# Redesigning a minibinder for a Streptomyces YCII-related protein

The target is a YCII-related domain-containing protein from Streptomyces.

Target sequence: MFLVHVPIRPRRPEAEIPDSAAELIALSCAGRDDFEHVSVHPHALPHPVIGFYVRAESLSEARAAALSLWRRASSNLVQLQGWEPLRAESPLFRPDLETGAP

Starting binder: LSSIYEKLEILDLSYDKKKKRLFIMIDFKYSEEEIRKYAKEIKEFFEKLAKKLPPDTEIIVGSGGGGGGEPLRFKIKELKPKEFVDKLLELKER

The two are predicted to dock like this:
């Protein structure tokens, strides 16, 4: 099981993440065999983060699955159409990527 | 709950109320010795979860640093706090 973070950026300044976003995304993704769970971090900086918990054979496959799950959810949920995904990333960064935060 | 994040490097703690599932994603940067060192705090964390959540809640523990291995899955009612520590040590060794 992999955790994949998908940071999202608002397409418009007034875009909001619904309080039920995790539940709505989970319902949209429930038909996928690779989907386990979703978490939503609406106050993450610099961007909100969607956490996809996915079953996959590799991190590369898990990253592709997370973006595919986002595309599925955003196509079914008008509340998410105001948001664009930036990338699929591991929550574990190399130590040199963390050296800017003491 | 907040102090345990610093000691276990919890990457995510997420509850699915509908399915009664708690996901705990851990970065196992700590050695086996360090897990044993913090065993009291880990037991207390589990005891707090057991008080707050229904006893049929499934706990799912994954390794964030391990690259997607099989998570641990057990119900709160099935484990004593010491057994939770032993399960984390088992997951660390995989």
């Amino acid at each position: 099981m992999f955790l994949v973070h998908v940071p999202i950026r608002p397409r418009r300044p007034e875009a909001e993440i619904p309080d039920s976003a995790a539940e709505l995304i989970a319902l949209s993704c429930a038909g996928r065999d690779d989907f386990e769970h979703v978490s939503v971090h609406p106050h993450a900086l610099p961007h909100p983060v969607i956490g996809f918990y996915v079953r996959a054979e590799s991190l590369s496959e898990a990253r592709a699955a997370a973006l595919s799950l986002w595309r599925r959810a955003s196509s079914n949920l008008v509340q998410l159409q105001g948001w664009e995904p930036l990338r699929a990333e591991s929550p574990l960064f190399r130590p040199d990527l963390e050296t800017g935060a003491p | 709950l907040s102090s345990i994040y610093e000691k276990l490097e919890i990457l995510d703690l997420s509850y699915d109320k509908k399915k009664k599932r708690l996901f705990i994603m851990i970065d196992f940067k700590y050695s086996e010795e360090e897990i044993r060192k913090y065993a009291k705090e880990i037991k207390e964390f589990f005891e707090k979860l057991a008080k707050k959540l229904p006893p049929d809640t499934e706990i799912i523990v994954g390794s964030g640093g391990g690259g997607g291995g099989e998570p641990l899955r057990f119900k709160i009612k099935e484990l004593k706090p010491k057994e939770f520590v032993d399960k984390l040590l088992e997951l660390k060794e995989r």

Every structure and outcome here is a computed prediction, with no binding experiment behind it.

## 1. What does Phe23→Leu + Met25→Asn do to the binder?

Result: It ranks far worse, so the starting design remains the incumbent, the best so far.

On the binder's second strand, Phe23 rests against target Met1, Glu36, His37 and Tyr53, while Met25 meets target Met1, Leu3 and Tyr53. The variant cannot be placed reliably on the target. Removing a ring and adding a polar amide probably spoils a largely hydrophobic patch, though either mutation could be responsible.

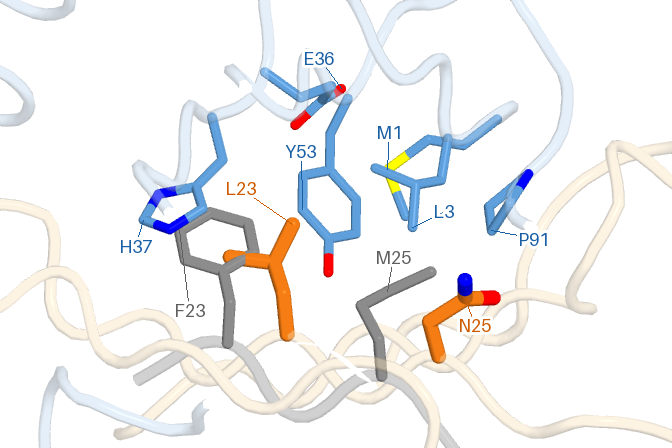
Phe23→Leu + Met25→Asn, with old side chains gray, new ones orange, and target residues including Met1, Leu3 and Tyr53 blue. In every panel, a dashed line is a polar contact in that particular model; a bond that most other predictions lack is treated as absent in the text.

## 2. How does Phe23→Met + Asp27→Asn fare?

Result: The pair ranks worse and is dropped.

Binder Met23 still reaches target Met1, His37 and Tyr53 but lets go of Glu36. Binder loop position 27 has no lasting contact before or after. Other contacts appear, yet a flexible chain seems an incomplete substitute for a flat ring.

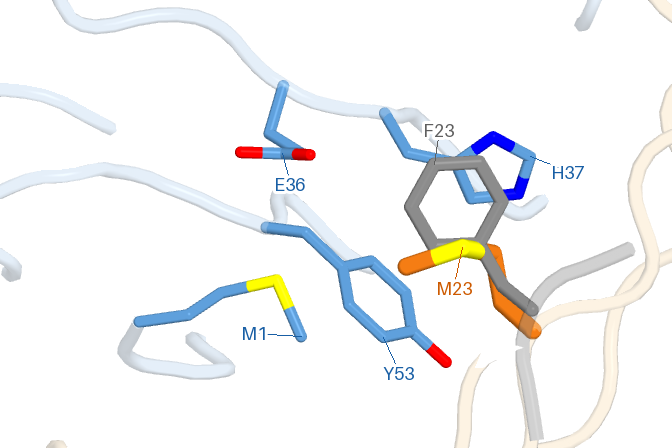
Phe23→Met beside target Met1, Glu36, His37 and Tyr53.

## 3. What comes of Asp27→Trp + Arg73→Lys?

Result: This step ranks worse, and the incumbent stays.

Even tryptophan finds no stable partner from binder position 27. On the fourth strand, Lys73 keeps arginine's charge but loses its salt bridge to target Glu36, perhaps through shorter reach. Binder Lys18 also parts from target Glu23, and binder Gly68 loses its backbone hydrogen bond to target Met1.

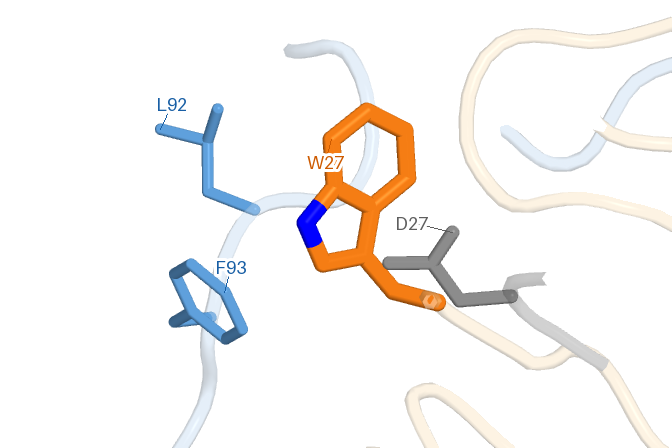
Asp27→Trp with target Leu92 and Phe93.

## 4. Where does Leu11→Ile + Met25→Phe land?

Result: It ranks about level with the incumbent and is not kept.

On the binder's first strand, Ile11 lies against target Pro91 and Leu92 as leucine does. Phe25 retains target Leu3 and Tyr53 while trading Met1 for Phe2 and Leu92. Both positions appear to allow some variety among hydrophobic side chains.

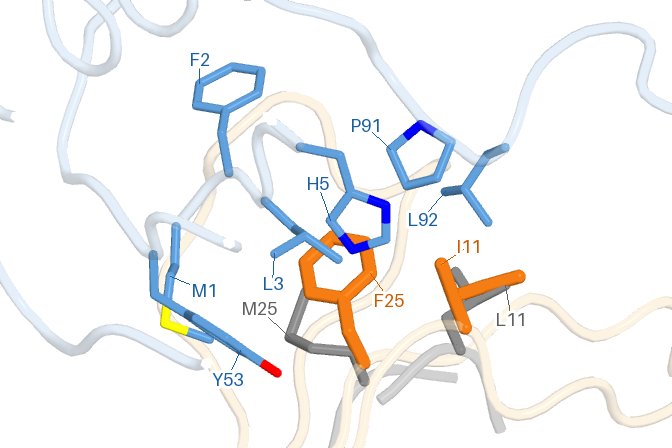
Leu11→Ile + Met25→Phe among target residues including Leu3, Tyr53, Pro91 and Leu92.

## 5. What happens with Phe23→Ile + Gly67→Glu?

Result: The variant ranks far worse and is discarded.

Binder Ile23 holds target His37 and Tyr53 but loses Met1 and Glu36, and binder Lys18 separates from target Glu23. Loop position 67 only grazes target Phe2 either way. A short, branched side chain probably covers less than the ring does, although replacing a flexible glycine may also cost something.

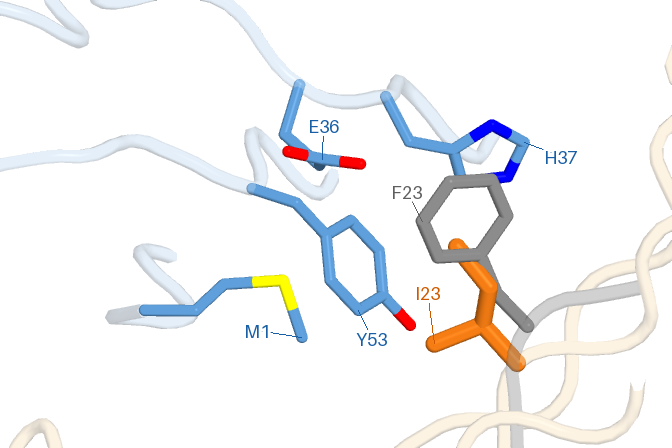
Phe23→Ile with target Met1, Glu36, His37 and Tyr53.

## 6. How does Leu11→Gly + Phe23→His compare?

Result: It ranks far worse, leaving the incumbent in place.

No dependable binding arrangement emerges. Glycine removes the binder side chain that meets target Pro91 and Leu92, while histidine puts a smaller, more polar ring at position 23. Thinning both hydrophobic contacts together is a plausible cause.

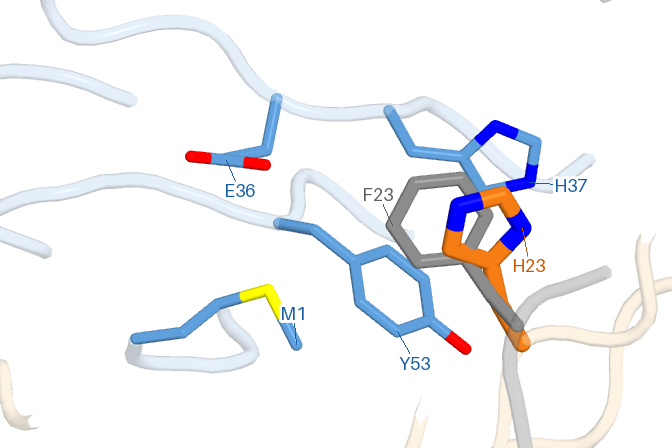
Phe23→His and target Met1, Glu36, His37 and Tyr53.

## 7. What is the effect of Asp12→Asn + Pro71→Met?

Result: The design ranks far worse, and neither mutation survives.

Asp12, on the binder's first strand, hydrogen-bonds to target Ser39 and Tyr53 and leans against Leu3 and Tyr53. Asn12 keeps only the Tyr53 hydrogen bond, suggesting that a carboxylate suits these hydroxyls better than an amide. However, the binder also shifts, and loop residue Met71 loses proline's contact with target Met1, so the blame cannot be separated.

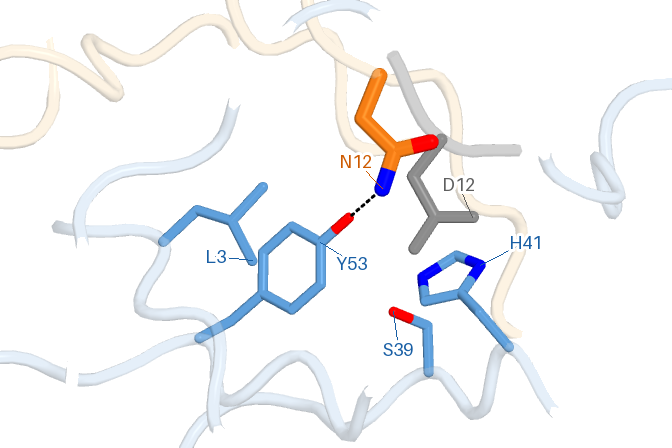
Asp12→Asn near target Leu3, Ser39, His41 and Tyr53.

## 8. What follows from Asp16→Ser + Lys18→Ile?

Result: The ranking is essentially unchanged, and the incumbent stays.

Binder position 16, on the first strand, only brushes target His37 in either form. In the following loop, Ile18 gives up lysine's salt bridge to target Glu23. That bridge may be dispensable, or offset as the binder shifts and gains contacts with target His5, Phe93 and Ala101.

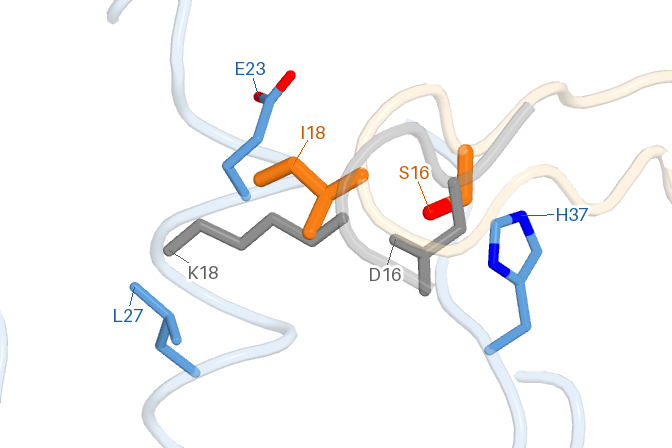
Asp16→Ser + Lys18→Ile with target Glu23, Leu27 and His37.

## 9. How does Asp16→Gln + Ile60→Arg turn out?

Result: It ranks worse and is set aside.

Binder Gln16 gains a hydrogen bond to target His37. Position 60, on the third strand, goes from skimming target Met1 to a salt bridge with Glu36, but brings its positive charge near target Arg55. The binder shifts, losing its Lys18 salt bridge and Arg21's hydrogen bond to the target backbone. The new bonds apparently fail to repay these costs.

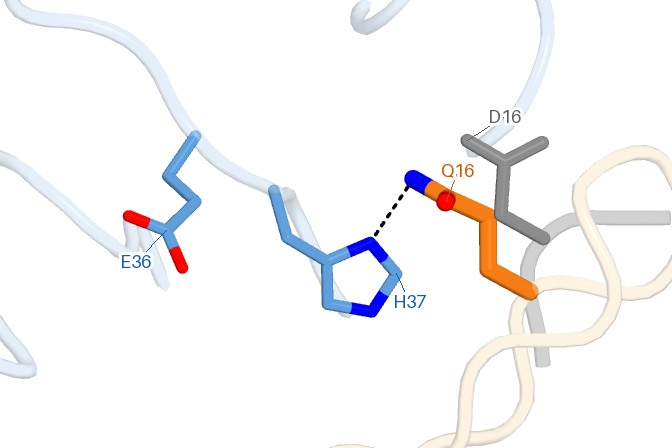
Asp16→Gln beside target Glu36 and His37.

## 10. What does Ser14→Gly + Phe23→Asp bring?

Result: The pair ranks far worse and is dropped.

The modelled complex is too uncertain to read contacts from. Glycine removes the binder's first-strand hydroxyl that bonds to target His37. Asp23 replaces the ring with a negative charge where target Glu36 would sit nearby, so repulsion may compound the lost packing.

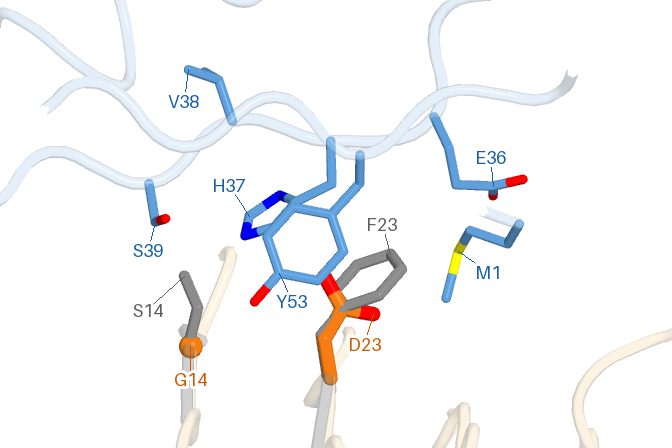
Ser14→Gly + Phe23→Asp laid onto the earlier design's pose, with target residues including Glu36, His37 and Tyr53.

## 11. Where does Phe23→Leu + Arg73→Pro rank?

Result: Far worse than the incumbent, which is still the starting design.

Binder Leu23 retains only target His37 and Tyr53. Pro73 forfeits the salt bridge to target Glu36 and may distort its strand, since proline lacks a backbone amide hydrogen. In the shifted complex, binder Lys19 pairs with target Glu36 without rescuing the design.

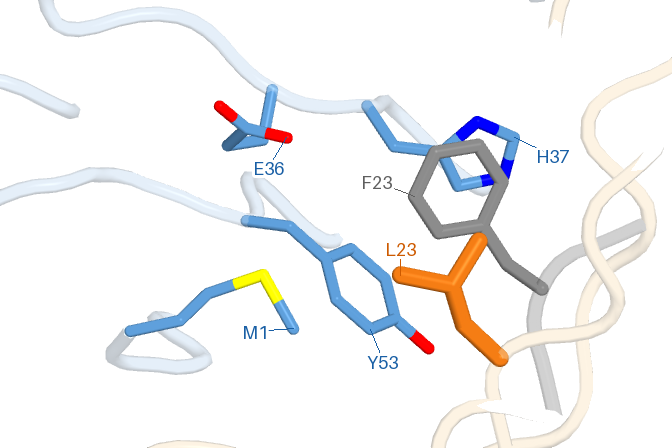
Phe23→Leu with target Met1, Glu36, His37 and Tyr53.

## 12. What happens with Phe23→Tyr + Gly64→Gln?

Result: The variant ranks better and becomes the incumbent.

Binder Tyr23 keeps a ring against target Glu36, His37 and Tyr53, leaves Met1, and adds a hydrogen bond to Glu36. Loop position 64, previously unengaged, now lies against target Leu3 and hydrogen-bonds to its backbone and to target Ser90. Binder Arg21 meanwhile loses its bonds to target Glu36. Adding polar bonds while preserving the ring probably helps, but neither mutation can take sole credit.

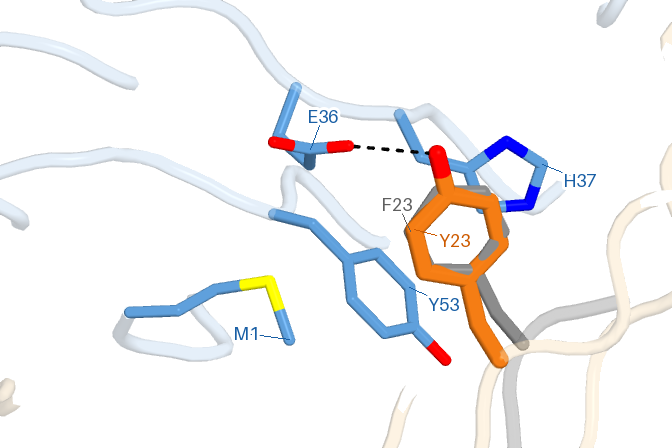
Phe23→Tyr beside target Met1, Glu36, His37 and Tyr53.

## 13. How does Glu9→Asp + Met25→Glu fare?

Result: Against the new incumbent, it ranks far worse and is rejected.

Binder loop position 9 has no stable partner in either form. Met25 sits against target Met1, Phe2, Leu3 and Tyr53. With Glu25 the binder docks differently, hydrogen-bonding to target His5, Ser39, His41 and Tyr53. Those bonds may not compensate for burying a charge and losing hydrophobic contact.

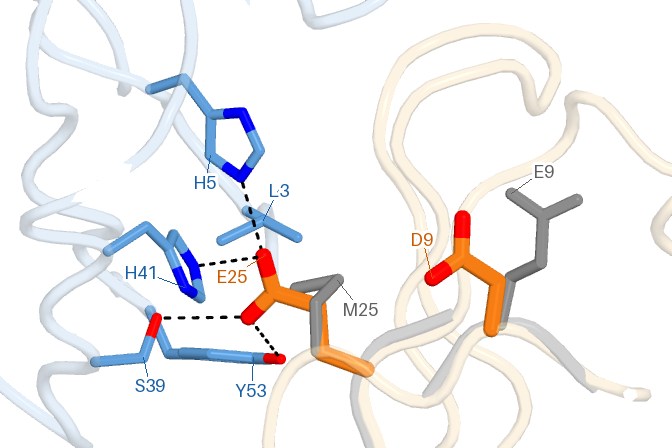
Glu9→Asp + Met25→Glu, the old binder laid onto the new pose, with target Leu3, His5, Ser39, His41 and Tyr53.

## 14. What comes of Ser2→Tyr + Met25→Glu?

Result: This step also ranks far worse, and the incumbent holds.

Binder loop position 2 stays uninvolved, while Glu25 makes the same contacts as in step 13, again with the binder repositioned. A repeated setback alongside different non-contacting mutations points strongly to the glutamate.

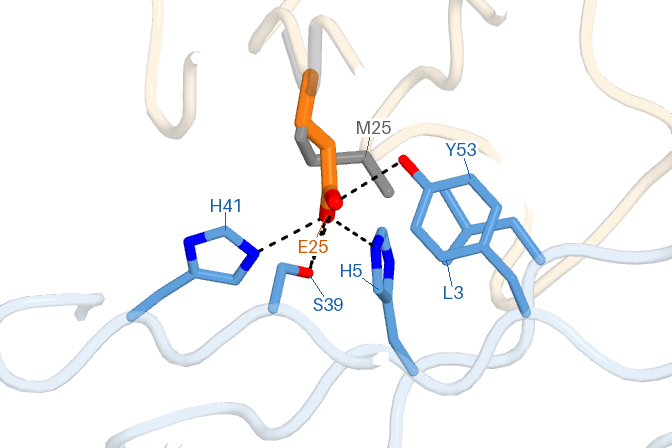
Met25→Glu, the old binder laid onto the new pose, near target His5, Ser39, His41 and Tyr53.

## 15. What does Tyr5→Ser + Asp16→Val do?

Result: It ranks about the same and is not carried forward.

On the binder's first helix, Ser5 loses tyrosine's contact with target Glu98. Val16, like aspartate, hardly meets target His37. Neither original side chain seems essential, though new contacts from binder Asp27 and Gln64 to target Leu92 may mask a loss.

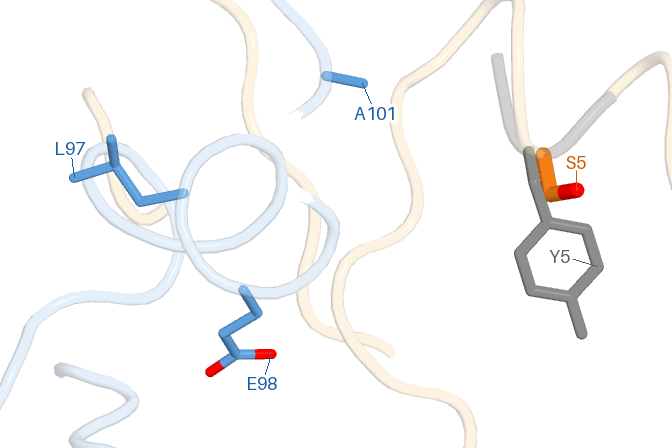
Tyr5→Ser with target Leu97, Glu98 and Ala101.

## 16. How does Leu13→Ile + Leu88→Ile compare?

Result: It ranks better, and both mutations join the incumbent.

On the binder's first strand, Leu13 touches target Ala101. Ile13 keeps that contact and adds target Thr99 and a backbone-to-backbone hydrogen bond with Gly100. Isoleucine favors extended backbones, which may help align this strand with the target's tail. Binder position 88, on the third helix, remains out of contact, making Ile13 the likelier, though unproven, contributor.

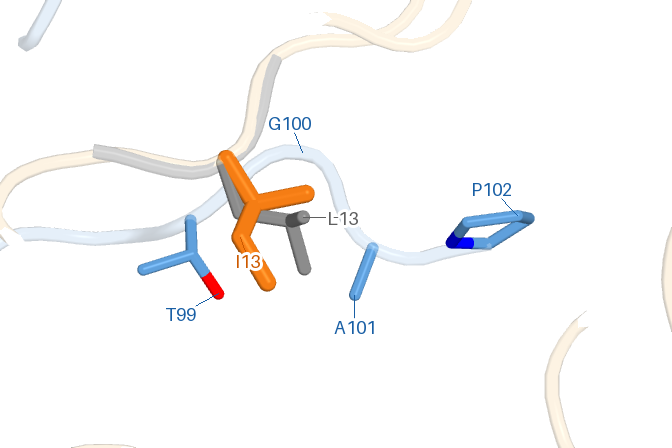
Leu13→Ile beside target Thr99, Gly100, Ala101 and Pro102.

## 17. Where does Glu9→Tyr + Lys92→His land?

Result: It roughly ties with the incumbent, which stays.

Binder Tyr9 settles against target Phe93, which glutamate only grazes. Position 92 on the binder's third helix has no lasting contact either way. Pairing aromatic rings looks attractive, but this combination brings no evident gain in predicted binding.

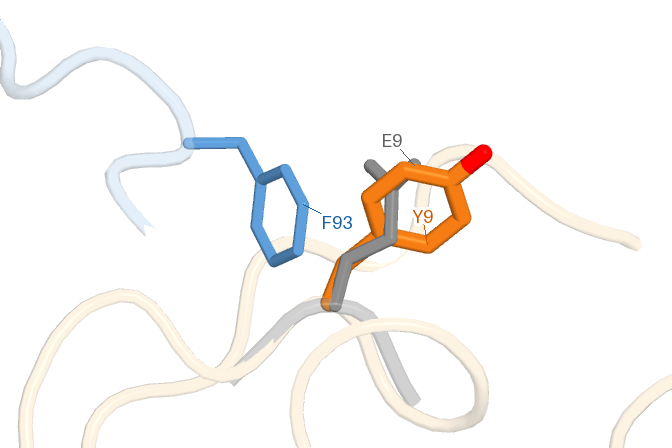
Glu9→Tyr next to target Phe93.

## 18. What is the effect of Tyr38→Phe + Leu49→Ile?

Result: The design ranks better and takes over as incumbent.

Both positions lie on the binder's second helix, and neither original residue engages the target steadily. Afterward, Phe38 still does not, and Ile49 merely brushes target Pro102. The contacts do not explain this improvement.

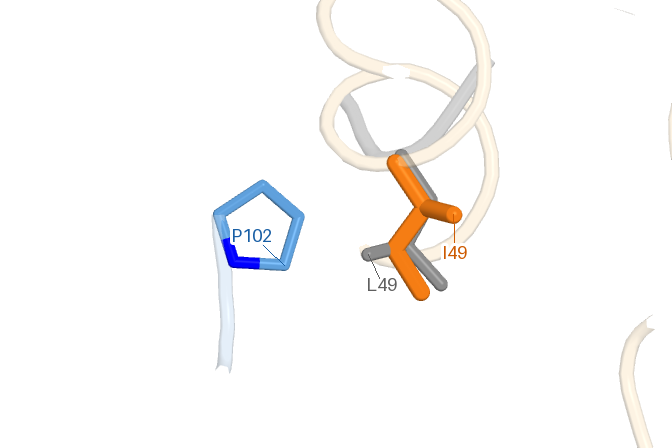
Leu49→Ile with target Pro102.

## 19. How does Arg21→Ala + Tyr23→Val turn out?

Result: It ranks far worse, so the incumbent stands.

On the binder's second strand, Ala21 removes only a marginal contact with target Glu36. Val23 still meets target His37 and Tyr53 but loses both packing and hydrogen bonding with Glu36. Binder Asp12 gains bonds to target His5 and His41, which do not rescue it. The missing ring is the likelier cause, given the earlier substitutions there.

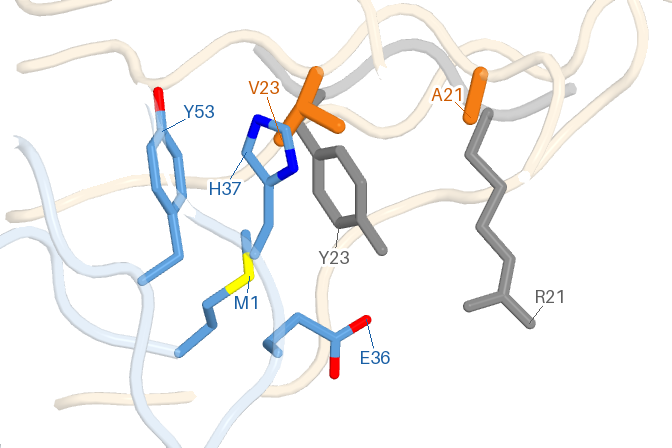
Arg21→Ala + Tyr23→Val with target Met1, Glu36, His37 and Tyr53.

## The final design

The overall best design comes from step 18 and ranks far better than the start. It carries Leu13→Ile + Phe23→Tyr + Tyr38→Phe + Leu49→Ile + Gly64→Gln + Leu88→Ile, and its interface is predicted with confidence.

Final binder: LSSIYEKLEILDISYDKKKKRLYIMIDFKYSEEEIRKFAKEIKEFFEKIAKKLPPDTEIIVGSQGGGGGEPLRFKIKELKPKEFVDKILELKER

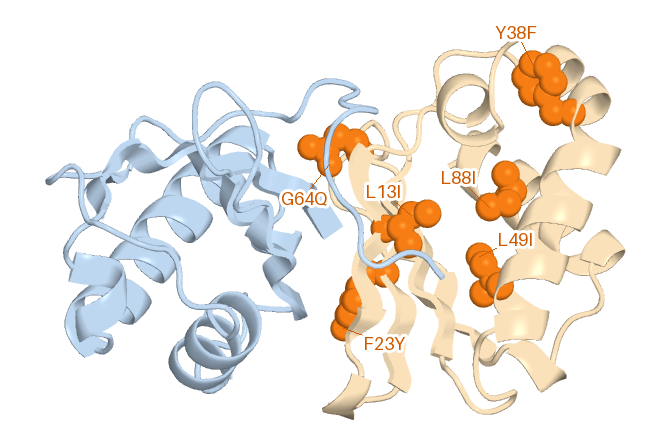
The whole final complex, with the target pale blue, the binder pale orange, and side chains that differ from the start as orange spheres.

## What this target wants from a binder

The predictions favor a six-membered aromatic ring at binder position 23, against target Glu36, His37 and Tyr53, with tyrosine adding a hydrogen bond. Every variant with something other than phenylalanine or tyrosine there ranks worse or far worse, although each carries a second mutation. At binder position 25 they favor a hydrophobic side chain, methionine or apparently phenylalanine, over target Leu3 and Tyr53.

Along the binder's first strand, the favored pattern is leucine or isoleucine at 11 against target Pro91, Asp12 bonding to target Ser39 and Tyr53, Ile13 alongside the target's tail, and Ser14 bonding to target His37. The best design also holds target Leu3 through Gln64, target Met1 through Gly68, Gly69 and Pro71, and target Glu36 through Arg73. Binder positions 5, 9 and 18 appear more forgiving.

The predictions argue against losing the ring at binder position 23 or placing a charged or polar residue at 25, and more tentatively against replacing Asp12 or Arg73. They favor extra hydrogen bonds only where the central aromatic and hydrophobic packing stays intact.